Scientist: The target is a Fido domain-containing protein from Leifsonia: MTLEESFLVITAVHGGNPLDYVRDTVLLQSALDRPTATLFGRDAYPDVYAKGAALLHSLLRNHALLDGNKRTGWIICALFFRLNGYEEHYDEDAMFDTILAIAEGELQEVGDIAQRLSVWFTPVVRG

The starting design is a 63-residue minibinder: MDERTRRWIALFDAALSDDPVLSDEVIEAIIEFLERVIENPKSEREKAIARFLLELVEAYRNR

A model of the two together, with the target as the first chain:
């Protein structure tokens, strides 16, 4: 997802100029690049749930936005899965608790976050 | 209203309950903006993103 694409999400969340809500565009771009990160020419996050977890963790932790980091971070994460052919099935209370745990630093491991996402996002089974 | 739409309304209301409520005027402006993006997208990917966001905003308006 590009920086410009994330501005569409920020606009939908806040209803104003997205640049008024971005604290640091470098940090925002860094978070958006996590799913495509490589290590020695290989995917750093080869599994789609690990990619989504790394994305969500960075969006909730790096404080790239002045406001709405939780809402924007979750919507971008959900959009990431939708664009990868996944559908959403989440428990609202469990989802909210997970977002808070990541934002507060209680849930930090990409693998643990990915495990939670795997319950909520499953591949579209039609075809 | 289908289950997916209801879940997206919950996402706006429950997960981030301390965020300001958007006015009807702001919501309509967001809808008009997203509709313009859908009509003149820079790519099929941008169009898909705008459609996703429009579904979310319309569900929020109609809650």
């Amino acid at each position: 997802m590009t920086l410009e694409e994330s501005f569409l999400v920020i606009t939908a969340v806040h209803g104003g100029n997205p640049l008024d809500y971005v604290r640091d565009t470098v940090l925002l771009q860094s978070a958006l690049d996590r799913p495509t990160a490589t290590l020695f020419g290989r995917d750093a996050y080869p599994d789609v749930y690990a990619k989504g977890a790394a994305l969500l963790h960075s969006l909730l932790r790096n404080h790239a936005l002045l406001d709405g980091n939780k809402r924007t971070g979750w919507i971008i994460c959900a959009l990431f899965f939708r664009l990868n052919g996944y559908e959403e099935h989440y428990d609202e209370d469990a989802m909210f608790d997970t977002i808070l745990a990541i934002a507060e630093g209680e849930l930090q491991e990409v693998g643990d976050i990915a495990q939670r996402l795997s319950v909520w996002f499953t591949p579209v089974v039609r075809g | 209203m289908d289950e997916r739409t209801r879940r997206w309304i919950a996402l706006f209301d429950a997960a981030l309950s301390d965020d300001p409520v958007l006015s009807d005027e702001v919501i309509e402006a967001i809808i008009e903006f997203l509709e313009r993006v859908i009509e003149n997208p820079k790519s099929e990917r941008e169009k898909a993103i705008a459609r996703f966001l429009l579904e979310l905003v319309e569900a929020y308006r109609n809650r």

How does it sit?

Colleague: The structures and all effects on binding are computed predictions, not measurements. The binder's first helix lies against target Trp74, Tyr90 and Met95, and the following loop reaches target Lys70 and Arg71. Its second and third helices cover a hydrophobic patch around target Leu8, Ala12 and Leu79. At the edge, binder Lys42 and Arg45 form salt bridges with target Glu4 and Glu5, respectively.

Scientist: What happens if we change the binder's leucine 16 to tyrosine, phenylalanine 33 to leucine and phenylalanine 52 to glutamine?

Colleague: That variant ranks far worse. Leu16 originally meets target Lys70 and Arg71, Phe33 meets target Leu8 and Thr11, and Phe52 meets target Leu79 and Arg82. The variant cannot be placed reliably, and no single replacement can be blamed.

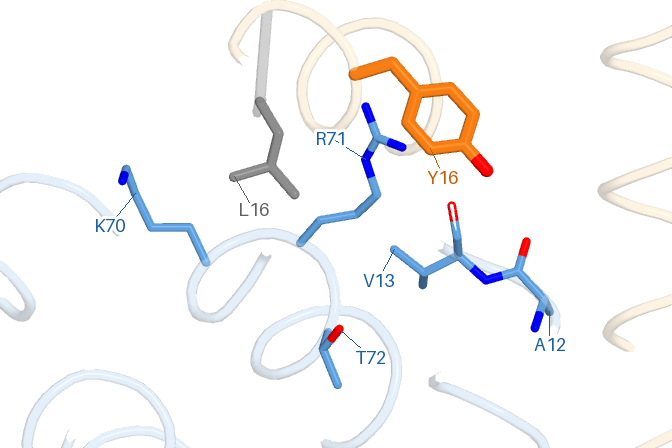
Leucine 16 to tyrosine, overlaid on the earlier pose near target Lys70 and Arg71, with the old side chain gray, the new orange and target residues blue. In every panel, a dashed line is a polar contact in that particular model; a bond that most other predictions lack is treated as absent in the text.

Scientist: And arginine 45 to tyrosine, glutamate 46 to glycine and leucine 53 to isoleucine?

Colleague: Also far worse than the start, with an uncertain pose. Glycine removes a like charge near target Glu4 but may loosen the helix. Tyrosine cannot keep the salt bridge to target Glu5, and isoleucine may fit differently against target Leu8, Val9 and Ala12.

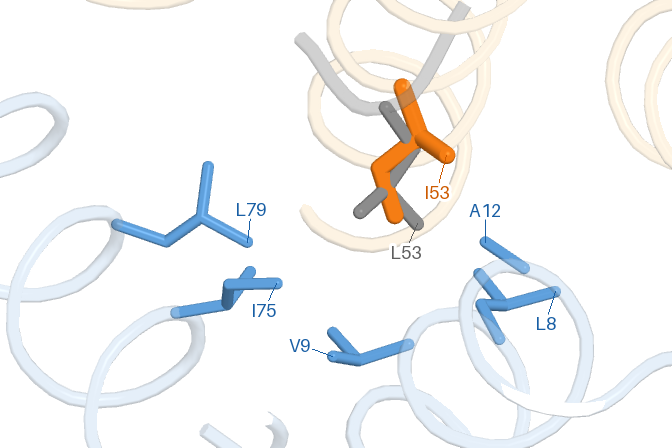
Leucine 53 to isoleucine beside target Leu8, Val9 and Ala12.

Scientist: What about leucine 22 to proline?

Colleague: It ranks better and becomes the running best. In this loop, leucine only grazes target Ala12, Val13 and His14, whereas proline rests against His14. Binder Arg6 gains a salt bridge to target Glu92, though some packing elsewhere is lost. Proline's restricted backbone may favor a useful loop shape.

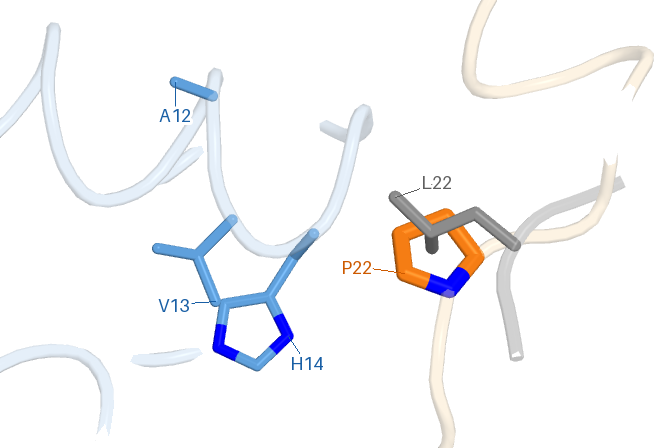
Leucine 22 to proline near target Ala12, Val13 and His14.

Scientist: Building on that, isoleucine 49 to histidine?

Colleague: The ranking is far worse. From the third helix, Ile49 nestles among target Glu5, Leu8, Leu79 and Leu83. Histidine leaves no dependable pose, probably because its polar ring suits this largely greasy patch poorly.

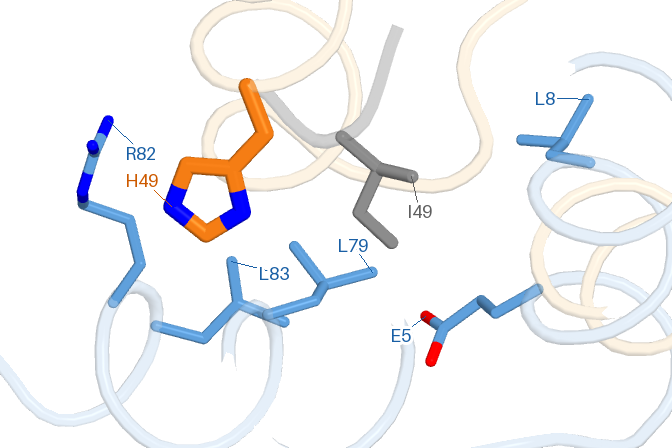
Isoleucine 49 to histidine, overlaid on the earlier pose near target Leu8, Leu79 and Leu83.

Scientist: How about isoleucine 30 to glutamine, isoleucine 49 to tryptophan and valine 57 to glycine?

Colleague: Together they rank far worse, and the placement is unclear. Glutamine adds polarity where Ile30 meets target Ala12 and Gly15, and tryptophan may crowd the target's leucines. Val57 hardly reaches the target, but glycine could destabilize its helix.

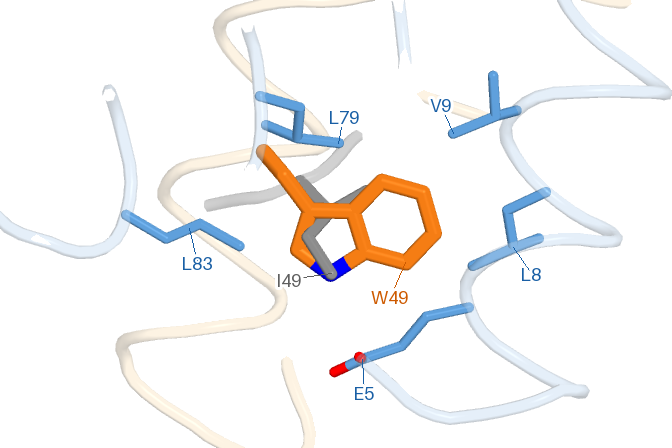
Isoleucine 49 to tryptophan among target Leu8, Leu79 and Leu83.

Scientist: What does arginine 4 to tryptophan do?

Colleague: It ranks about the same and is not kept. In the running best, this first-helix arginine pairs with target Glu88 but lies near the positive target Arg82. Tryptophan removes that like charge and hydrogen-bonds to Glu88 instead, while binder Arg6 loses its salt bridge. The gains and losses may cancel.

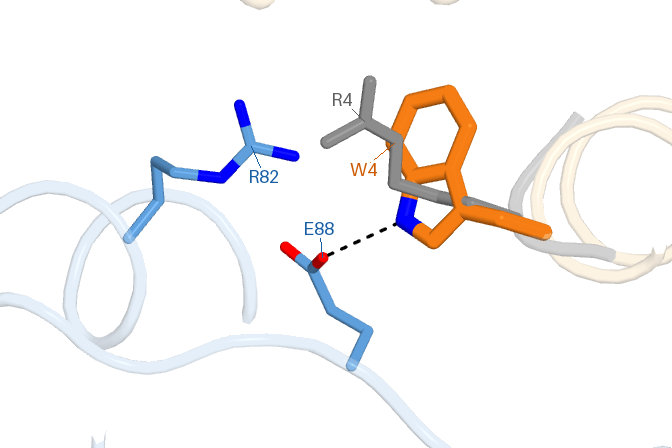
Arginine 4 to tryptophan beside target Arg82 and Glu88.

Scientist: And alanine 15 to lysine, isoleucine 49 to tyrosine and leucine 53 to phenylalanine?

Colleague: This variant ranks far worse, without a trustworthy pose. Ala15 has no steady target contact, but Ile49 and Leu53 both lean on target Leu8. Two aromatic rings may be too bulky there, though the lysine could also contribute.

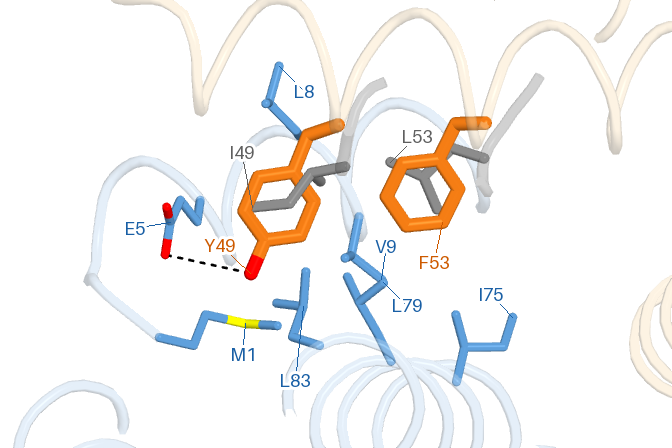
Isoleucine 49 to tyrosine and leucine 53 to phenylalanine near target Leu8, Val9 and Leu79.

Scientist: What about arginine 4 to aspartate, lysine 42 to histidine and leucine 53 to isoleucine?

Colleague: Far worse than the running best. The new contacts are uncertain, but aspartate could repel target Glu88, and mostly neutral histidine is a poor substitute in the salt bridge to target Glu4. Isoleucine at 53 again comes with other replacements, so its share is unknown.

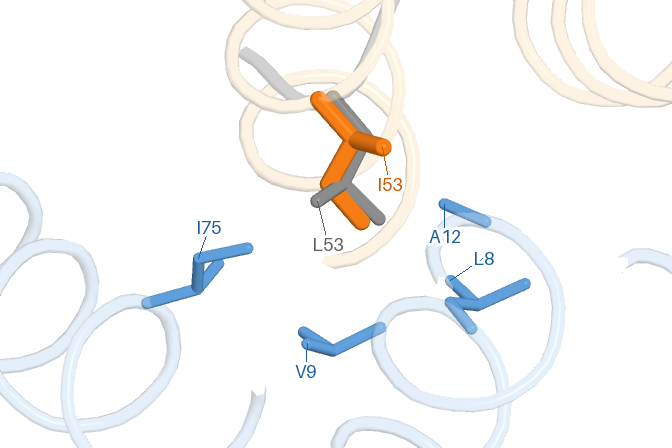
Leucine 53 to isoleucine near target Leu8, Val9, Ala12 and Ile75.

Scientist: Suppose we change arginine 7 to leucine, leucine 16 to phenylalanine and valine 21 to glutamate?

Colleague: The ranking is essentially unchanged, so the running best stays. Leu7 gives up a hydrogen bond to the target Glu88 backbone but contacts target Tyr90 and Glu92. Leu16, by now against target Met95, Phe96 and Ile99, gives way to a ring that keeps the latter two, which may explain the tolerance. Glu21 finds no steady partner.

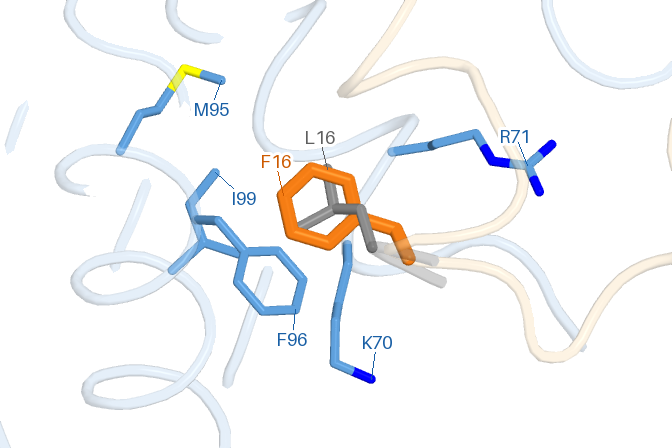
Leucine 16 to phenylalanine near target Lys70, Phe96 and Ile99.

Scientist: How does proline 22 to asparagine fare?

Colleague: It ranks about level, and proline stays. The contact with target His14 disappears, as does binder Arg6's salt bridge, suggesting that neither alone explains proline's earlier gain.

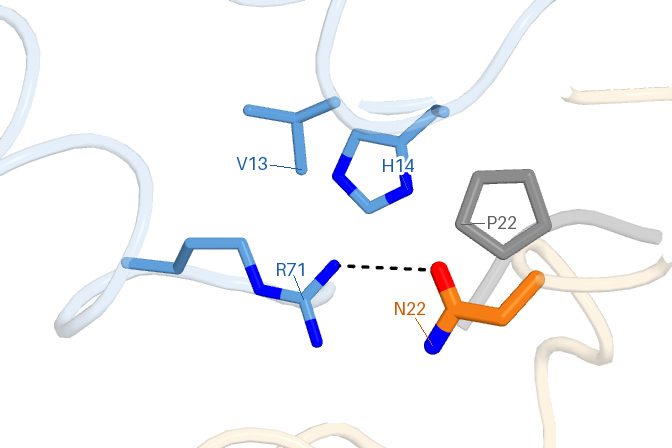
Proline 22 to asparagine near target Val13, His14 and Arg71.

Scientist: And proline 22 to methionine?

Colleague: That ranks worse. Methionine only brushes target Val13, and binder Leu16 loses contact with target Phe96 and Ile99. Proline and asparagine both suit turns and outrank leucine and methionine here, so loop shape may matter more than hydrophobic bulk.

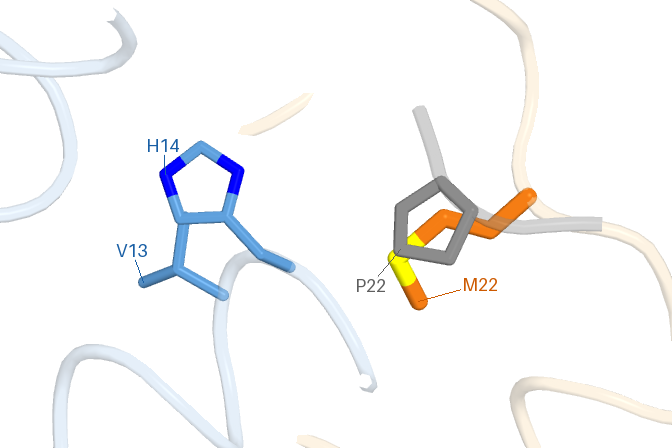
Proline 22 to methionine beside target Val13 and His14.

Scientist: What of arginine 6 to phenylalanine, valine 37 to isoleucine and arginine 45 to glutamate?

Colleague: The combination ranks far worse. Phe6 loses the salt bridge to target Glu92, and Glu45 faces target Glu5 with a like charge. Binder Lys42 also loses its bridge to target Glu4, while position 37 still just skims target Leu8. Disrupted charge pairing is the likely cause.

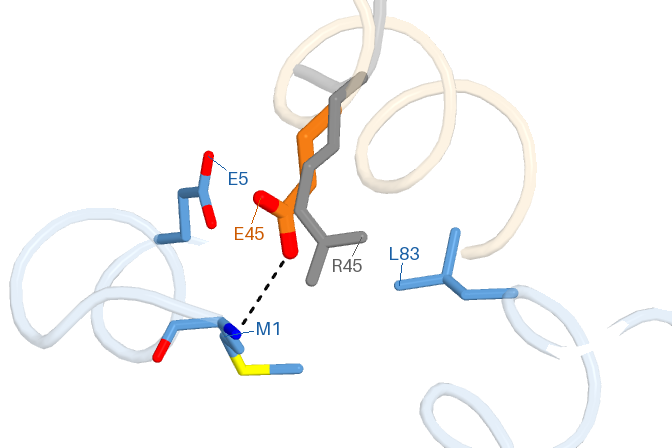
Arginine 45 to glutamate near target Met1, Glu5 and Leu83.

Scientist: What about phenylalanine 33 to glutamate?

Colleague: This ranks better and joins Pro22 in the running best. The second-helix phenylalanine lies against target Leu8 and Thr11, whereas glutamate scarcely reaches Thr11. Binder Leu34 now meets target Leu8 as binder Glu46 and Ile49 leave it, and binder Ala10 gains target Phe96. The helices may settle differently, but glutamate's own contacts don't explain the gain.

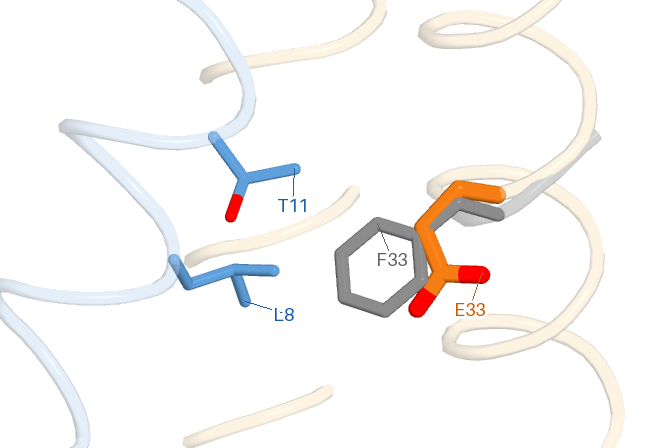
Phenylalanine 33 to glutamate beside target Leu8 and Thr11.

Scientist: And proline 22 to glutamine, phenylalanine 52 to tryptophan and leucine 53 to isoleucine?

Colleague: Those rank far worse, leaving the pose unresolved. Glutamine may relax the loop, and tryptophan may overfill Phe52's site against target Ala78, Leu79 and Arg82. Each variant with isoleucine at 53 has fared badly, which casts suspicion on its branching near the backbone without proving the point.

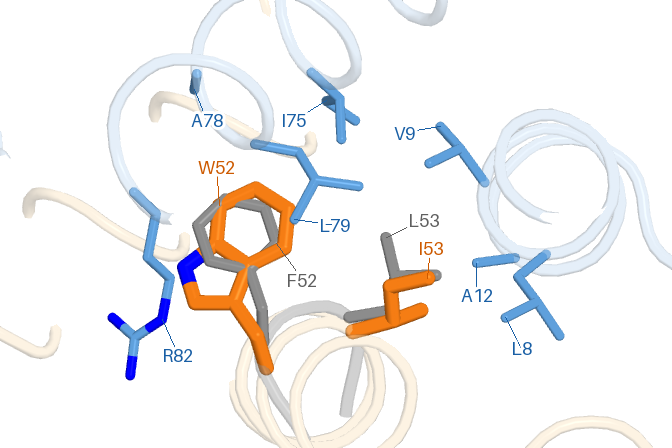
Phenylalanine 52 to tryptophan and leucine 53 to isoleucine near target Leu8, Leu79 and Arg82.

Scientist: How about aspartate 19 to proline?

Colleague: It makes no real difference to the ranking and is not carried forward. Proline removes a like charge near target Asp67 and keeps the backbone hydrogen bond to target Arg71, but loses the bond to target Gly68. Binder Asp18 gains contacts nearby, so the trade may be even.

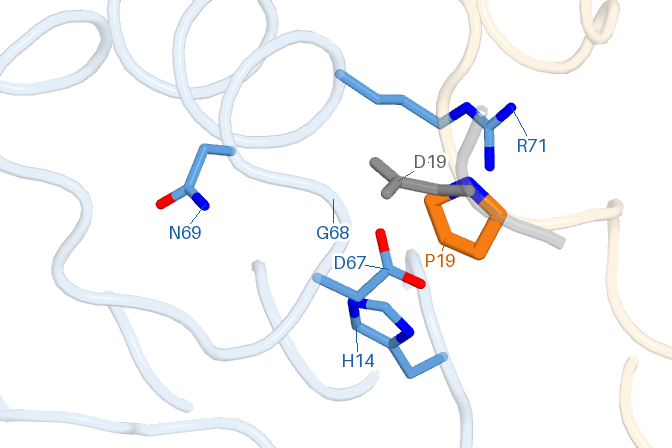
Aspartate 19 to proline near target Asp67, Gly68 and Arg71.

Scientist: What happens with arginine 45 to leucine?

Colleague: The variant ranks far worse and has no reliable placement. Arginine both lies against target Glu5 and pairs with its charge. Leucine offers only a shorter, nonpolar side chain, which suggests that the salt bridge matters.

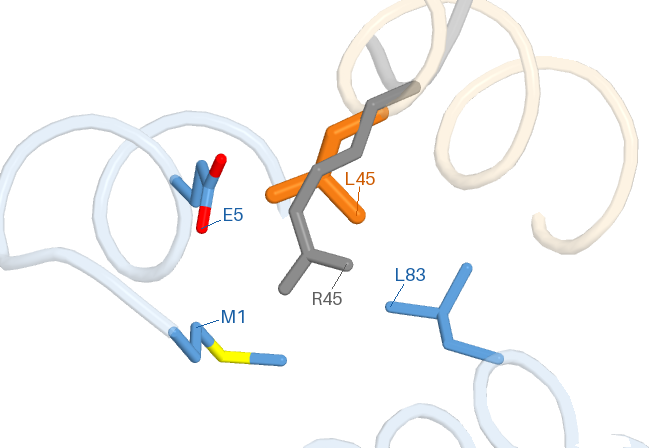
Arginine 45 to leucine near target Met1, Glu5 and Leu83.

Scientist: And glutamate 3 to lysine, aspartate 19 to glycine and alanine 48 to glutamate?

Colleague: That ranks better, and all three are kept. Lys3 removes a like charge near target Glu92, Gly19 removes another near target Asp67 while still bonding to target Arg71, and Glu48 rests against target Leu83. The backbones of binder Leu16 and Asp18 gain hydrogen bonds to target Lys70 and Gly68, respectively. Less repulsion and a more adaptable loop may both help, but the credit cannot be divided.

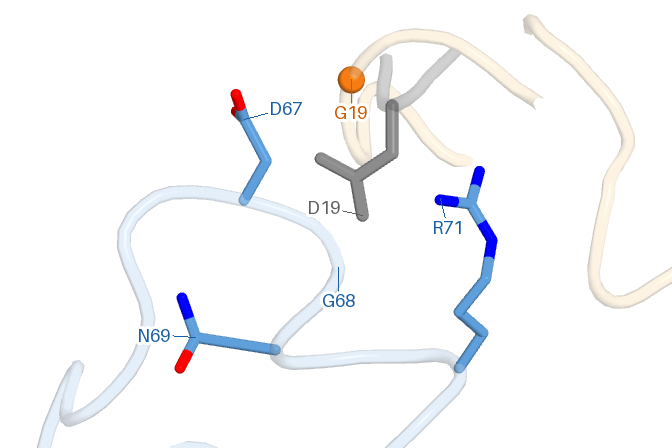
Aspartate 19 to glycine near target Asp67, Gly68 and Arg71.

Scientist: Which design is best overall?

Colleague: The one carrying Lys3, Gly19, Pro22, Glu33 and Glu48: MDKRTRRWIALFDAALSDGPVPSDEVIEAIIEELERVIENPKSEREKEIARFLLELVEAYRNR

It ranks far better than the start, and its interface is predicted with confidence.

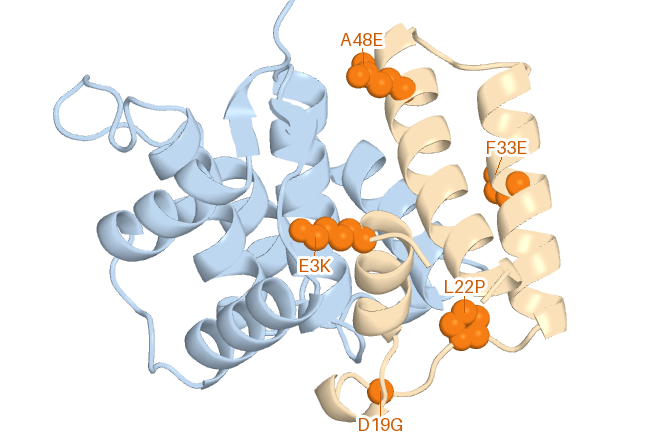
The final complex, with the target pale blue, the binder pale orange and side chains that differ from the start as orange spheres.

Scientist: So what does this target want from a binder?

Colleague: The predictions favor a closely fitted hydrophobic face, with binder Ile30, Ile49, Phe52 and Leu53 over target Leu8, Val9, Ala12, Leu79 and Leu83. Binder Leu11 and Leu16 cover further nonpolar surface around target Trp74 and Phe96. At the acidic edges they favor positive partners, most clearly binder Arg45 for target Glu5, and probably binder Lys42 for target Glu4.

In the binder's loop, they favor Asp18 paired with target Arg71, backbone hydrogen bonds to target Gly68, Lys70 and Arg71, and turn-friendly residues such as Gly19 and Pro22. At binder position 33, glutamate outranks phenylalanine despite touching less.

They disfavor histidine at binder position 49, methionine or leucine at 22, and loss of the positive charge at 45. Larger aromatics at 49, 52 or 53 and isoleucine at 53 also look best avoided, though that evidence comes only from combined replacements.